Side-chain substitutions in a minibinder against phosphoheptose isomerase

The target, a bacterial phosphoheptose isomerase: MSFQQQLDEAITVLQACTTLAPAIDRITELVADAILSGHTLYTAGNGGSAADAMHLAEELIGRYRHNRRPLPAICLNADVGAMTCIANDFGYDEVFARQLTALGKPGDVLIVFSTSGNSPNIINALSTARARGMINIALLGKDGGMARNLADHALIVPSQNTARIQEVHTLFLHAICEQVEQRLASASEPYV

The starting design, a helical minibinder of 87 residues: GGDDEDAEEEARQMEAIAVTAEVLGENKDKFDDKKLFLYIRNKLRTAADLASDEDAHKRLLKHARKMLKENGLAEKLEKYEEEAASQ

Co-folded model of the target and the binder:
């Protein structure tokens, strides 16, 4: 596939995502409400989707556009010690779920990034987070997989191509960051 | 007080177990046995690890097994438990 063919596909996928705007707005408000109420956002993903998970968490604990207070976000991929220990002793399917069992609390949020929606460690994370009383959000692609039915809120990029799906997932995570920072900008105290 | 909070937590756990067992049952034909065993294992581990005490542990595991069986996974659960016991 040439670059031009890839570009044309990306434009088509992005145009198809216009129908997802109300769902993105709802998810953004849920995330903003939870974080600003003192709950923690957890993120997770595999491969390129792990990069998306880290990206979202870093933009909140650091910043996206504006200087503001740090916000509570943890990417479950980031503790490589936990990842290798759990994979070795309990199975790779448990690398996110076991961390959520220990750390997740009612009202915390889990966002998973999964192009297929069927990876065992993603399914197990959603299942465990539900049992913890967390709010589950799944950013998906293809047909959404089993994750579509385990999440409280699901966004499914209408593409079969992992690269196109992950490009749109980056747009979604930036939309979350934008809305969270806009909510903070309505506060009367500027950040120093 | 505290007993009410534990009962509310257990009820949430019971509901989560039932919902996830139903979804797994609806999708069981989409996965090979290796993946199904990983999902079943997680259901049992989550039930066991989140229980607040010994009695809750027994109730939650009994419930998890019941929900898996009711959602068409009785044979797979039996095979999983036989394999787990032999290891």
């Amino acid at each position: 596939m040439s670059f031009q063919q890839q570009l044309d596909e990306a434009i088509t996928v992005l145009q198809a995502c216009t129908t997802l705007a109300p769902a993105i707005d709802r998810i953004t408000e849920l995330v903003a409400d939870a974080i600003l109420s003192g709950h923690t956002l957890y993120t997770a993903g595999n491969g390129g989707s792990a990069a998306d998970a880290m990206h979202l968490a870093e933009e909140l604990i650091g910043r996206y556009r504006h200087n503001r207070r740090p916000l509570p976000a943890i990417c479950l991929n980031a503790d490589v010690g936990a990842m290798t220990c759990i994979a070795n002793d309990f199975g790779y399917d448990e690398v996110f779920a076991r961390q959520l069992t220990a750390l997740g609390k009612p009202g915390d949020v889990l966002i998973v990034f999964s192009t297929s929606g069927n990876s065992p460690n993603i399914i197990n994370a959603l299942s465990t987070a539900r049992a913890r009383g967390m709010i589950n959000i799944a950013l998906l692609g293809k047909d959404g997989g089993m994750a579509r039915n385990l999440a409280d809120h699901a966004l499914i990029v209408p593409s079969q191509n992992t690269a196109r799906i992950q490009e749109v997932h980056t747009l979604f995570l930036h939309a979350i960051c934008e809305q969270v920072e806009q909510r903070l900008a309505s506060a009367s105290e500027p950040y120093v | 007080g505290g007993d009410d909070e534990d009962a509310e937590e257990e009820a949430r756990q019971m509901e989560a177990i039932a919902v996830t067992a139903e979804v797994l049952g609806e999708n069981k034909d989409k996965f090979d046995d290796k993946k199904l065993f990983l999902y079943i294992r997680n259901k049992l581990r989550t039930a066991a690890d989140l229980a607040s005490d010994e009695d809750a542990h027994k109730r939650l595991l009994k419930h998890a097994r019941k929900m898996l069986k009711e959602n068409g996974l009785a044979e797979k659960l039996e095979k999983y438990e036989e394999e787990a016991a032999s290891q």

The binder meets the target mainly through its first two helices. Helix 1 lies across target Arg130, Ala131, Met146, Asn149 and Leu150, and binder Phe31, in the following loop, also reaches Met146. Helix 2 runs from target Asp93 and Pro120, past Glu94 and Asn124, toward Thr101 and Arg132. The site thus combines hydrophobic surface with both acidic and basic side chains.

All structures and outcomes here come from computational prediction, and none is measured in an experiment. Each step makes a substitution in the best design so far, called the reference, and is judged against it.

Step 1. L50P is predicted to diminish binding sharply. In the starting design, binder Leu50 on helix 2 rests against target Thr101, Ala131 and Arg132. With proline there, the binder cannot be placed on the target with confidence. Proline has less reach than leucine and lacks the amide hydrogen a helix needs, so both lost packing and a distorted backbone may contribute.

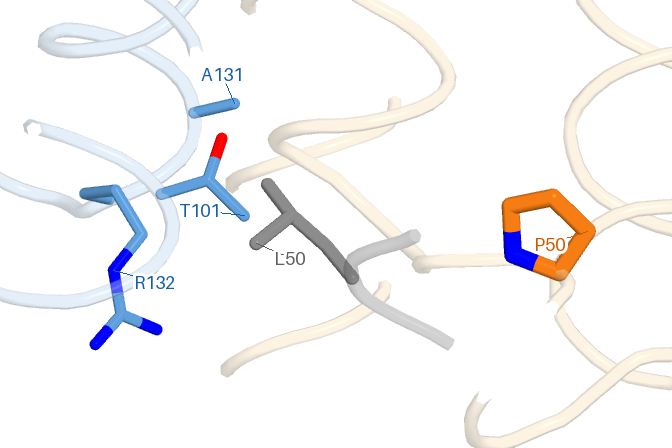
L50P, with the variant laid onto the earlier design's pose, showing the old side chain in gray, the new one in orange, and target Thr101, Ala131 and Arg132 in blue. Only one of the repeated predictions is pictured each time, with dashes for its possible hydrogen bonds; only those that persist from model to model count as bonds in the text.

Step 2. With A16S, predicted binding diminishes. Binder Ala16 on helix 1 tucks its methyl group against target Arg130 and Ala131, whereas the serine variant has no reliable docked position. A likely reason is that a hydroxyl in this close, largely nonpolar contact gives up water without finding a good partner.

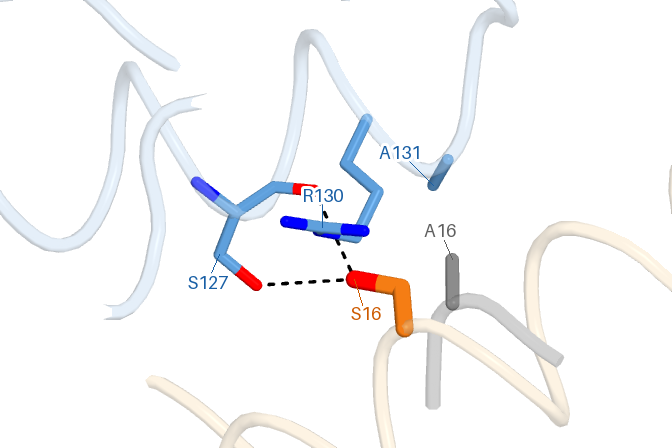
A16S beside target Ser127, Arg130 and Ala131.

Step 3. K35F is expected to diminish binding by a wide margin. Binder Lys35 on helix 2 only grazes target Pro120, and the phenylalanine variant's placement is uncertain. Losing so light a contact hardly explains the result, though a rigid aromatic ring may crowd this part of the interface. The starting design remains the reference.

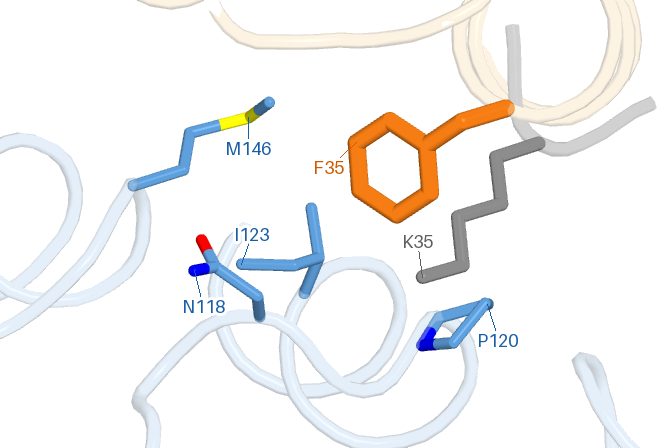
K35F with target Asn118, Pro120, Ile123 and Met146.

Step 4. L38R is predicted to boost binding greatly, and the variant becomes the reference. Binder Leu38 on helix 2 lies against target Asp93 and Pro120, offering only hydrocarbon to a carboxylate. Arginine keeps the contact with Pro120 and forms a salt bridge with Asp93, a chemical match that probably drives the gain. Elsewhere, binder Glu15 pairs with target Arg130, binder Lys35 settles onto Pro120, and binder Asn42 trades its hydrogen bond to target Glu94 for one to Asp93. Binder Thr20 leaves target Leu150, and binder Arg41 loses its hydrogen bond to the backbone of target Phe90.

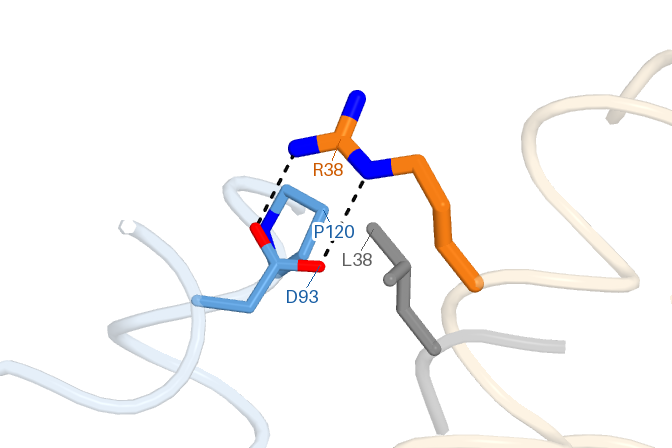
L38R next to target Asp93 and Pro120.

Step 5. N42G boosts predicted binding and is carried forward. Binder Asn42 on helix 2 hydrogen-bonds to target Asp93 and sits against Asn124, while glycine merely brushes target Glu94 and Asn124. A hydrogen bond from binder Thr46 to Asn124 also goes. These losses do not explain an improvement. Perhaps removing the side chain relieves crowding, or spares the cost of burying an amide.

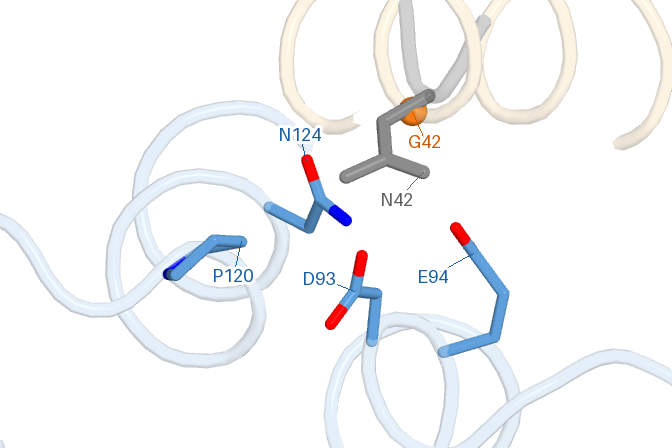
N42G among target Asp93, Glu94, Pro120 and Asn124.

Step 6. The prediction for K43Q is a boost in binding, so it joins L38R+N42G in the reference. Binder Lys43 on helix 2 donates a hydrogen bond to target Ser127, which glutamine only just reaches. Again the contacts give no clear reason, but a neutral amide may be easier than a charged amine to shield from water at the interface.

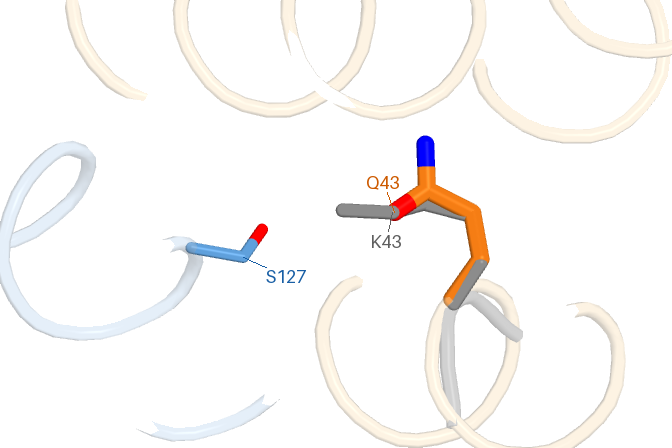
K43Q near target Ser127.

Step 7. R12D is predicted to diminish binding and is not kept. Binder Arg12 on helix 1 stretches over target Ala131 and Gly133, whereas aspartate makes no lasting contact. The shorter side chain probably cannot span the gap, although the charge is reversed too, and this step does not separate the two effects.

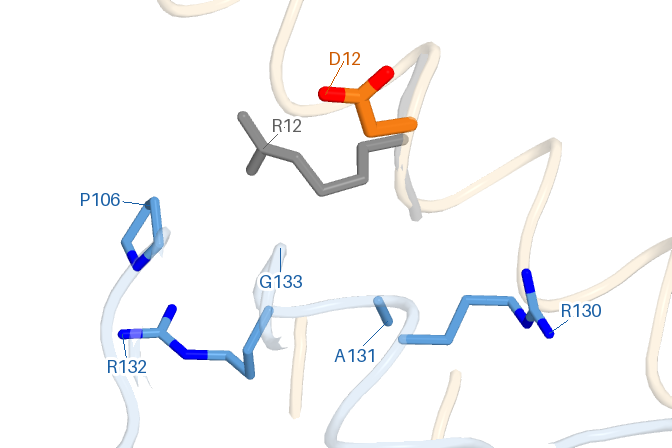
R12D with target Pro106, Arg130, Ala131, Arg132 and Gly133.

Step 8. Computed binding diminishes with F31L. From its loop, binder Phe31 covers both target Asn118 and Met146, and leucine retains only Met146. Hydrophobic character alone seems insufficient here, with the broad ring better able to bridge the two residues. Phenylalanine stays.

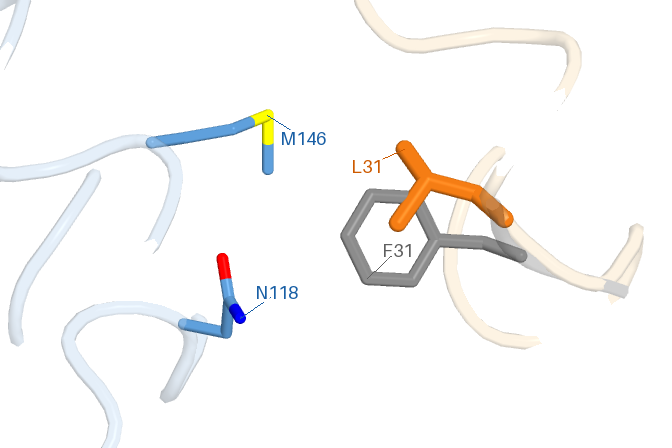
F31L beside target Asn118 and Met146.

Step 9. V19A leaves predicted binding about the same. Binder Val19 on helix 1 leans on target Arg130, while alanine makes only glancing contact with Arg130 and Leu150. The valine's extra carbons apparently contribute little, but removing them brings no advantage, and the reference is unchanged.

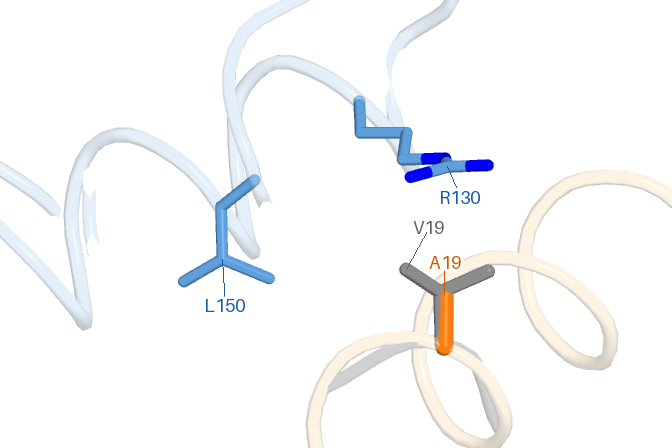
V19A near target Arg130 and Leu150.

Step 10. R41P is expected to diminish binding and is set aside. Binder Arg41 on helix 2 forms a salt bridge with target Asp93, and proline replaces this with a faint contact to target Glu94. Binder Arg45 also loses its hydrogen bond to the backbone of target Phe90, and binder Val19 comes off target Arg130. A new salt bridge from binder Glu15 to Arg130 and a hydrogen bond from binder Thr46 to target Thr128 evidently do not compensate. The lost charge pair and strain in the helix are both plausible causes.

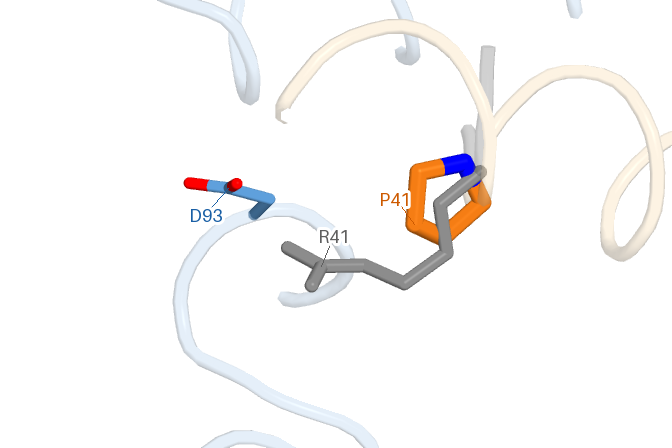
R41P next to target Asp93.

Step 11. A74G has no appreciable effect on modelled binding, so alanine stays. Binder position 74 is on helix 4 and makes no persistent contact with the target as either residue. The hydrogen bond from binder Arg45 to the backbone of target Phe90 disappears here too, suggesting that its loss is not the main problem in step 10.

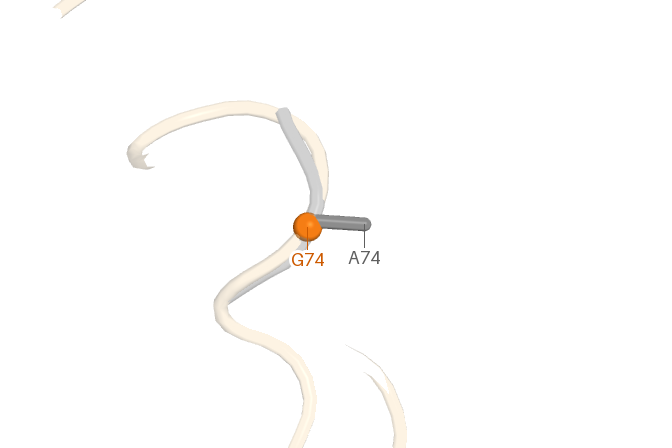
A74G, with no target residue close enough to be drawn.

Step 12. With K35L, predicted binding holds level, and the reference keeps lysine. Both side chains at binder position 35 rest on target Pro120, so the aliphatic part of lysine seems to serve without its charge. Set beside step 3, this suggests room for an aliphatic chain but not an aromatic ring, although phenylalanine is tested only in the starting design.

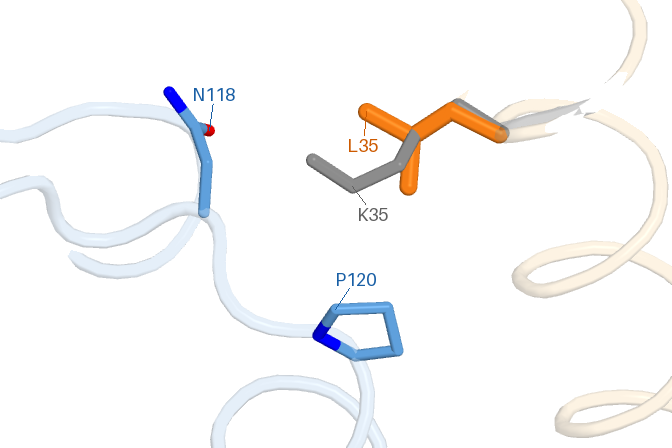
K35L beside target Asn118 and Pro120.

Step 13. H63F is predicted to neither boost nor diminish binding, and is not carried forward. Binder His63 on helix 3 does not consistently engage the target, and neither does phenylalanine. Exchanging a polar ring for a hydrophobic one presumably matters little away from the binding face.

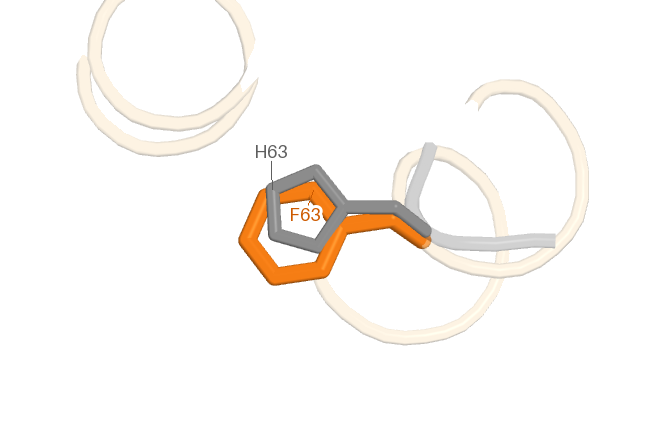
H63F, with no target residue near enough to appear.

Step 14. L24R diminishes predicted binding severely. Binder Leu24 on helix 1 sits against target Met146, as do binder Val23, Asn27, Phe31 and Tyr39. Arginine gives up that contact and hydrogen-bonds to target Asn124 and Ser127 instead. The new bonds probably cannot repay the cost of disrupting a largely hydrophobic cluster and bringing a charge into it. Leucine is retained.

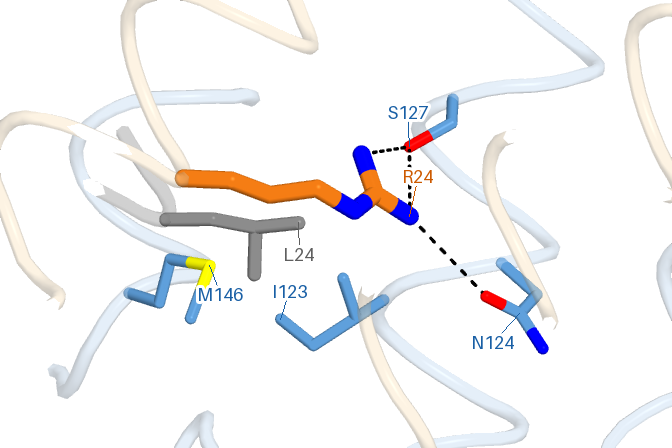
L24R among target Ile123, Asn124, Ser127 and Met146.

Step 15. For V19M, computed binding is essentially unchanged. Methionine at binder position 19 keeps valine's contact with target Arg130 and extends to Leu150. Since neither the smaller alanine nor the longer methionine shifts the outcome, this position appears tolerant of nonpolar side chains of different sizes. The reference keeps valine.

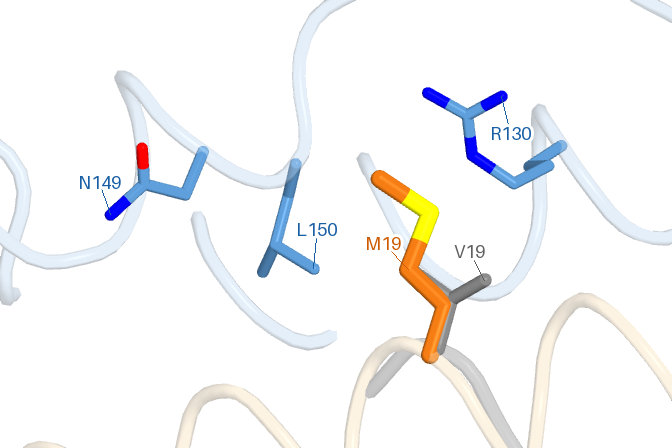
V19M with target Arg130, Asn149 and Leu150.

Step 16. E15D makes little difference to predicted binding and is not adopted. Binder Glu15 on helix 1 only skims target Arg130 in the reference, while aspartate forms a salt bridge with it. Such a pair may gain little where water competes for both charges. That fits step 6, where the design improves even as the Glu15 bridge is lost.

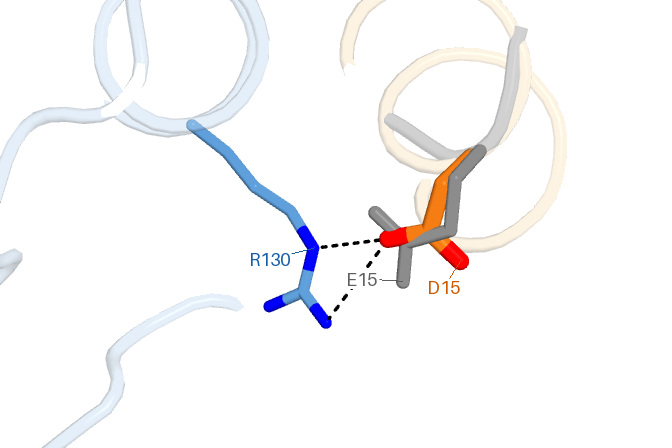
E15D next to target Arg130.

Step 17. D49N is expected to leave binding much as it is, and the reference stands. Binder Asp49 on helix 2 forms a salt bridge with target Arg98, whereas asparagine only lightly contacts Arg98 and Thr101. Meanwhile, binder Arg12 gains a hydrogen bond to the backbone of target Ala131 and a contact with Arg132. Either the bridge is worth little or these gains offset its loss.

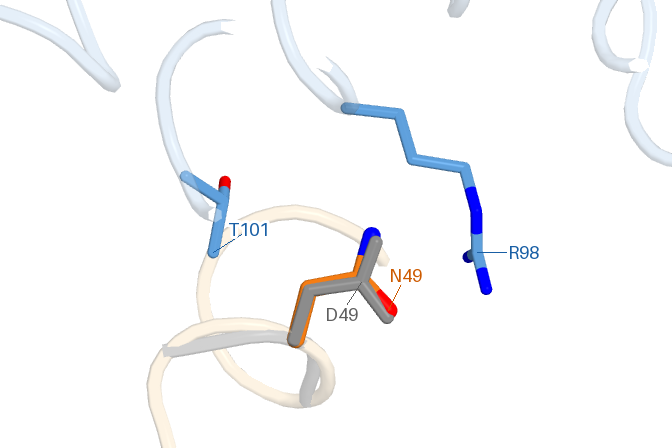
D49N near target Arg98 and Thr101.

The best design overall is the reference reached in step 6, L38R+N42G+K43Q. It is predicted to bind far better than the starting design, and its interface is modelled with confidence.

The final sequence: GGDDEDAEEEARQMEAIAVTAEVLGENKDKFDDKKLFRYIRGQLRTAADLASDEDAHKRLLKHARKMLKENGLAEKLEKYEEEAASQ

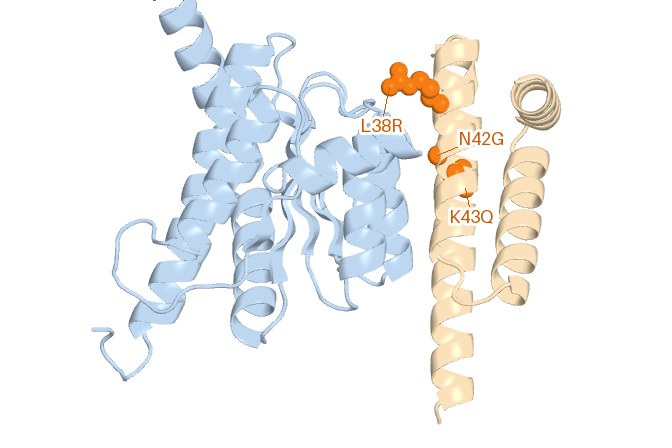
The whole final complex, with the target in pale blue, the binder in pale orange and the side chains that differ from the start as orange spheres.

The predictions favor a binder that answers target Asp93 with positive charge and covers target Met146 with nonpolar side chains. Arginine at binder position 38 gives the largest predicted gain, reaching Asp93 while still lying against target Pro120, and binder Arg41 shares the same carboxylate. Around Met146, the preferred binder residues are an aliphatic Leu24 and an aromatic Phe31. Binder Tyr39 links this patch to Pro120 and hydrogen-bonds to the backbone of target Asn118, though no step tests it. Around target Ala131, the predictions favor a long Arg12, a small nonpolar Ala16 and Leu50 on the binder.

Facing target Asn124 and Ser127, glycine at binder position 42 and neutral glutamine at 43 are preferred to the hydrogen-bonding residues they replace, so an added polar contact is no guarantee of a better design. Binder positions 15, 19, 49, 63 and 74 tolerate the substitutions tried without benefiting from them. The changes to avoid in the binder, on these predictions, are proline at 41 or 50 in helix 2, arginine at 24, a bulky ring at 35, a hydroxyl at 16, a short acidic side chain at 12 and loss of the ring at 31.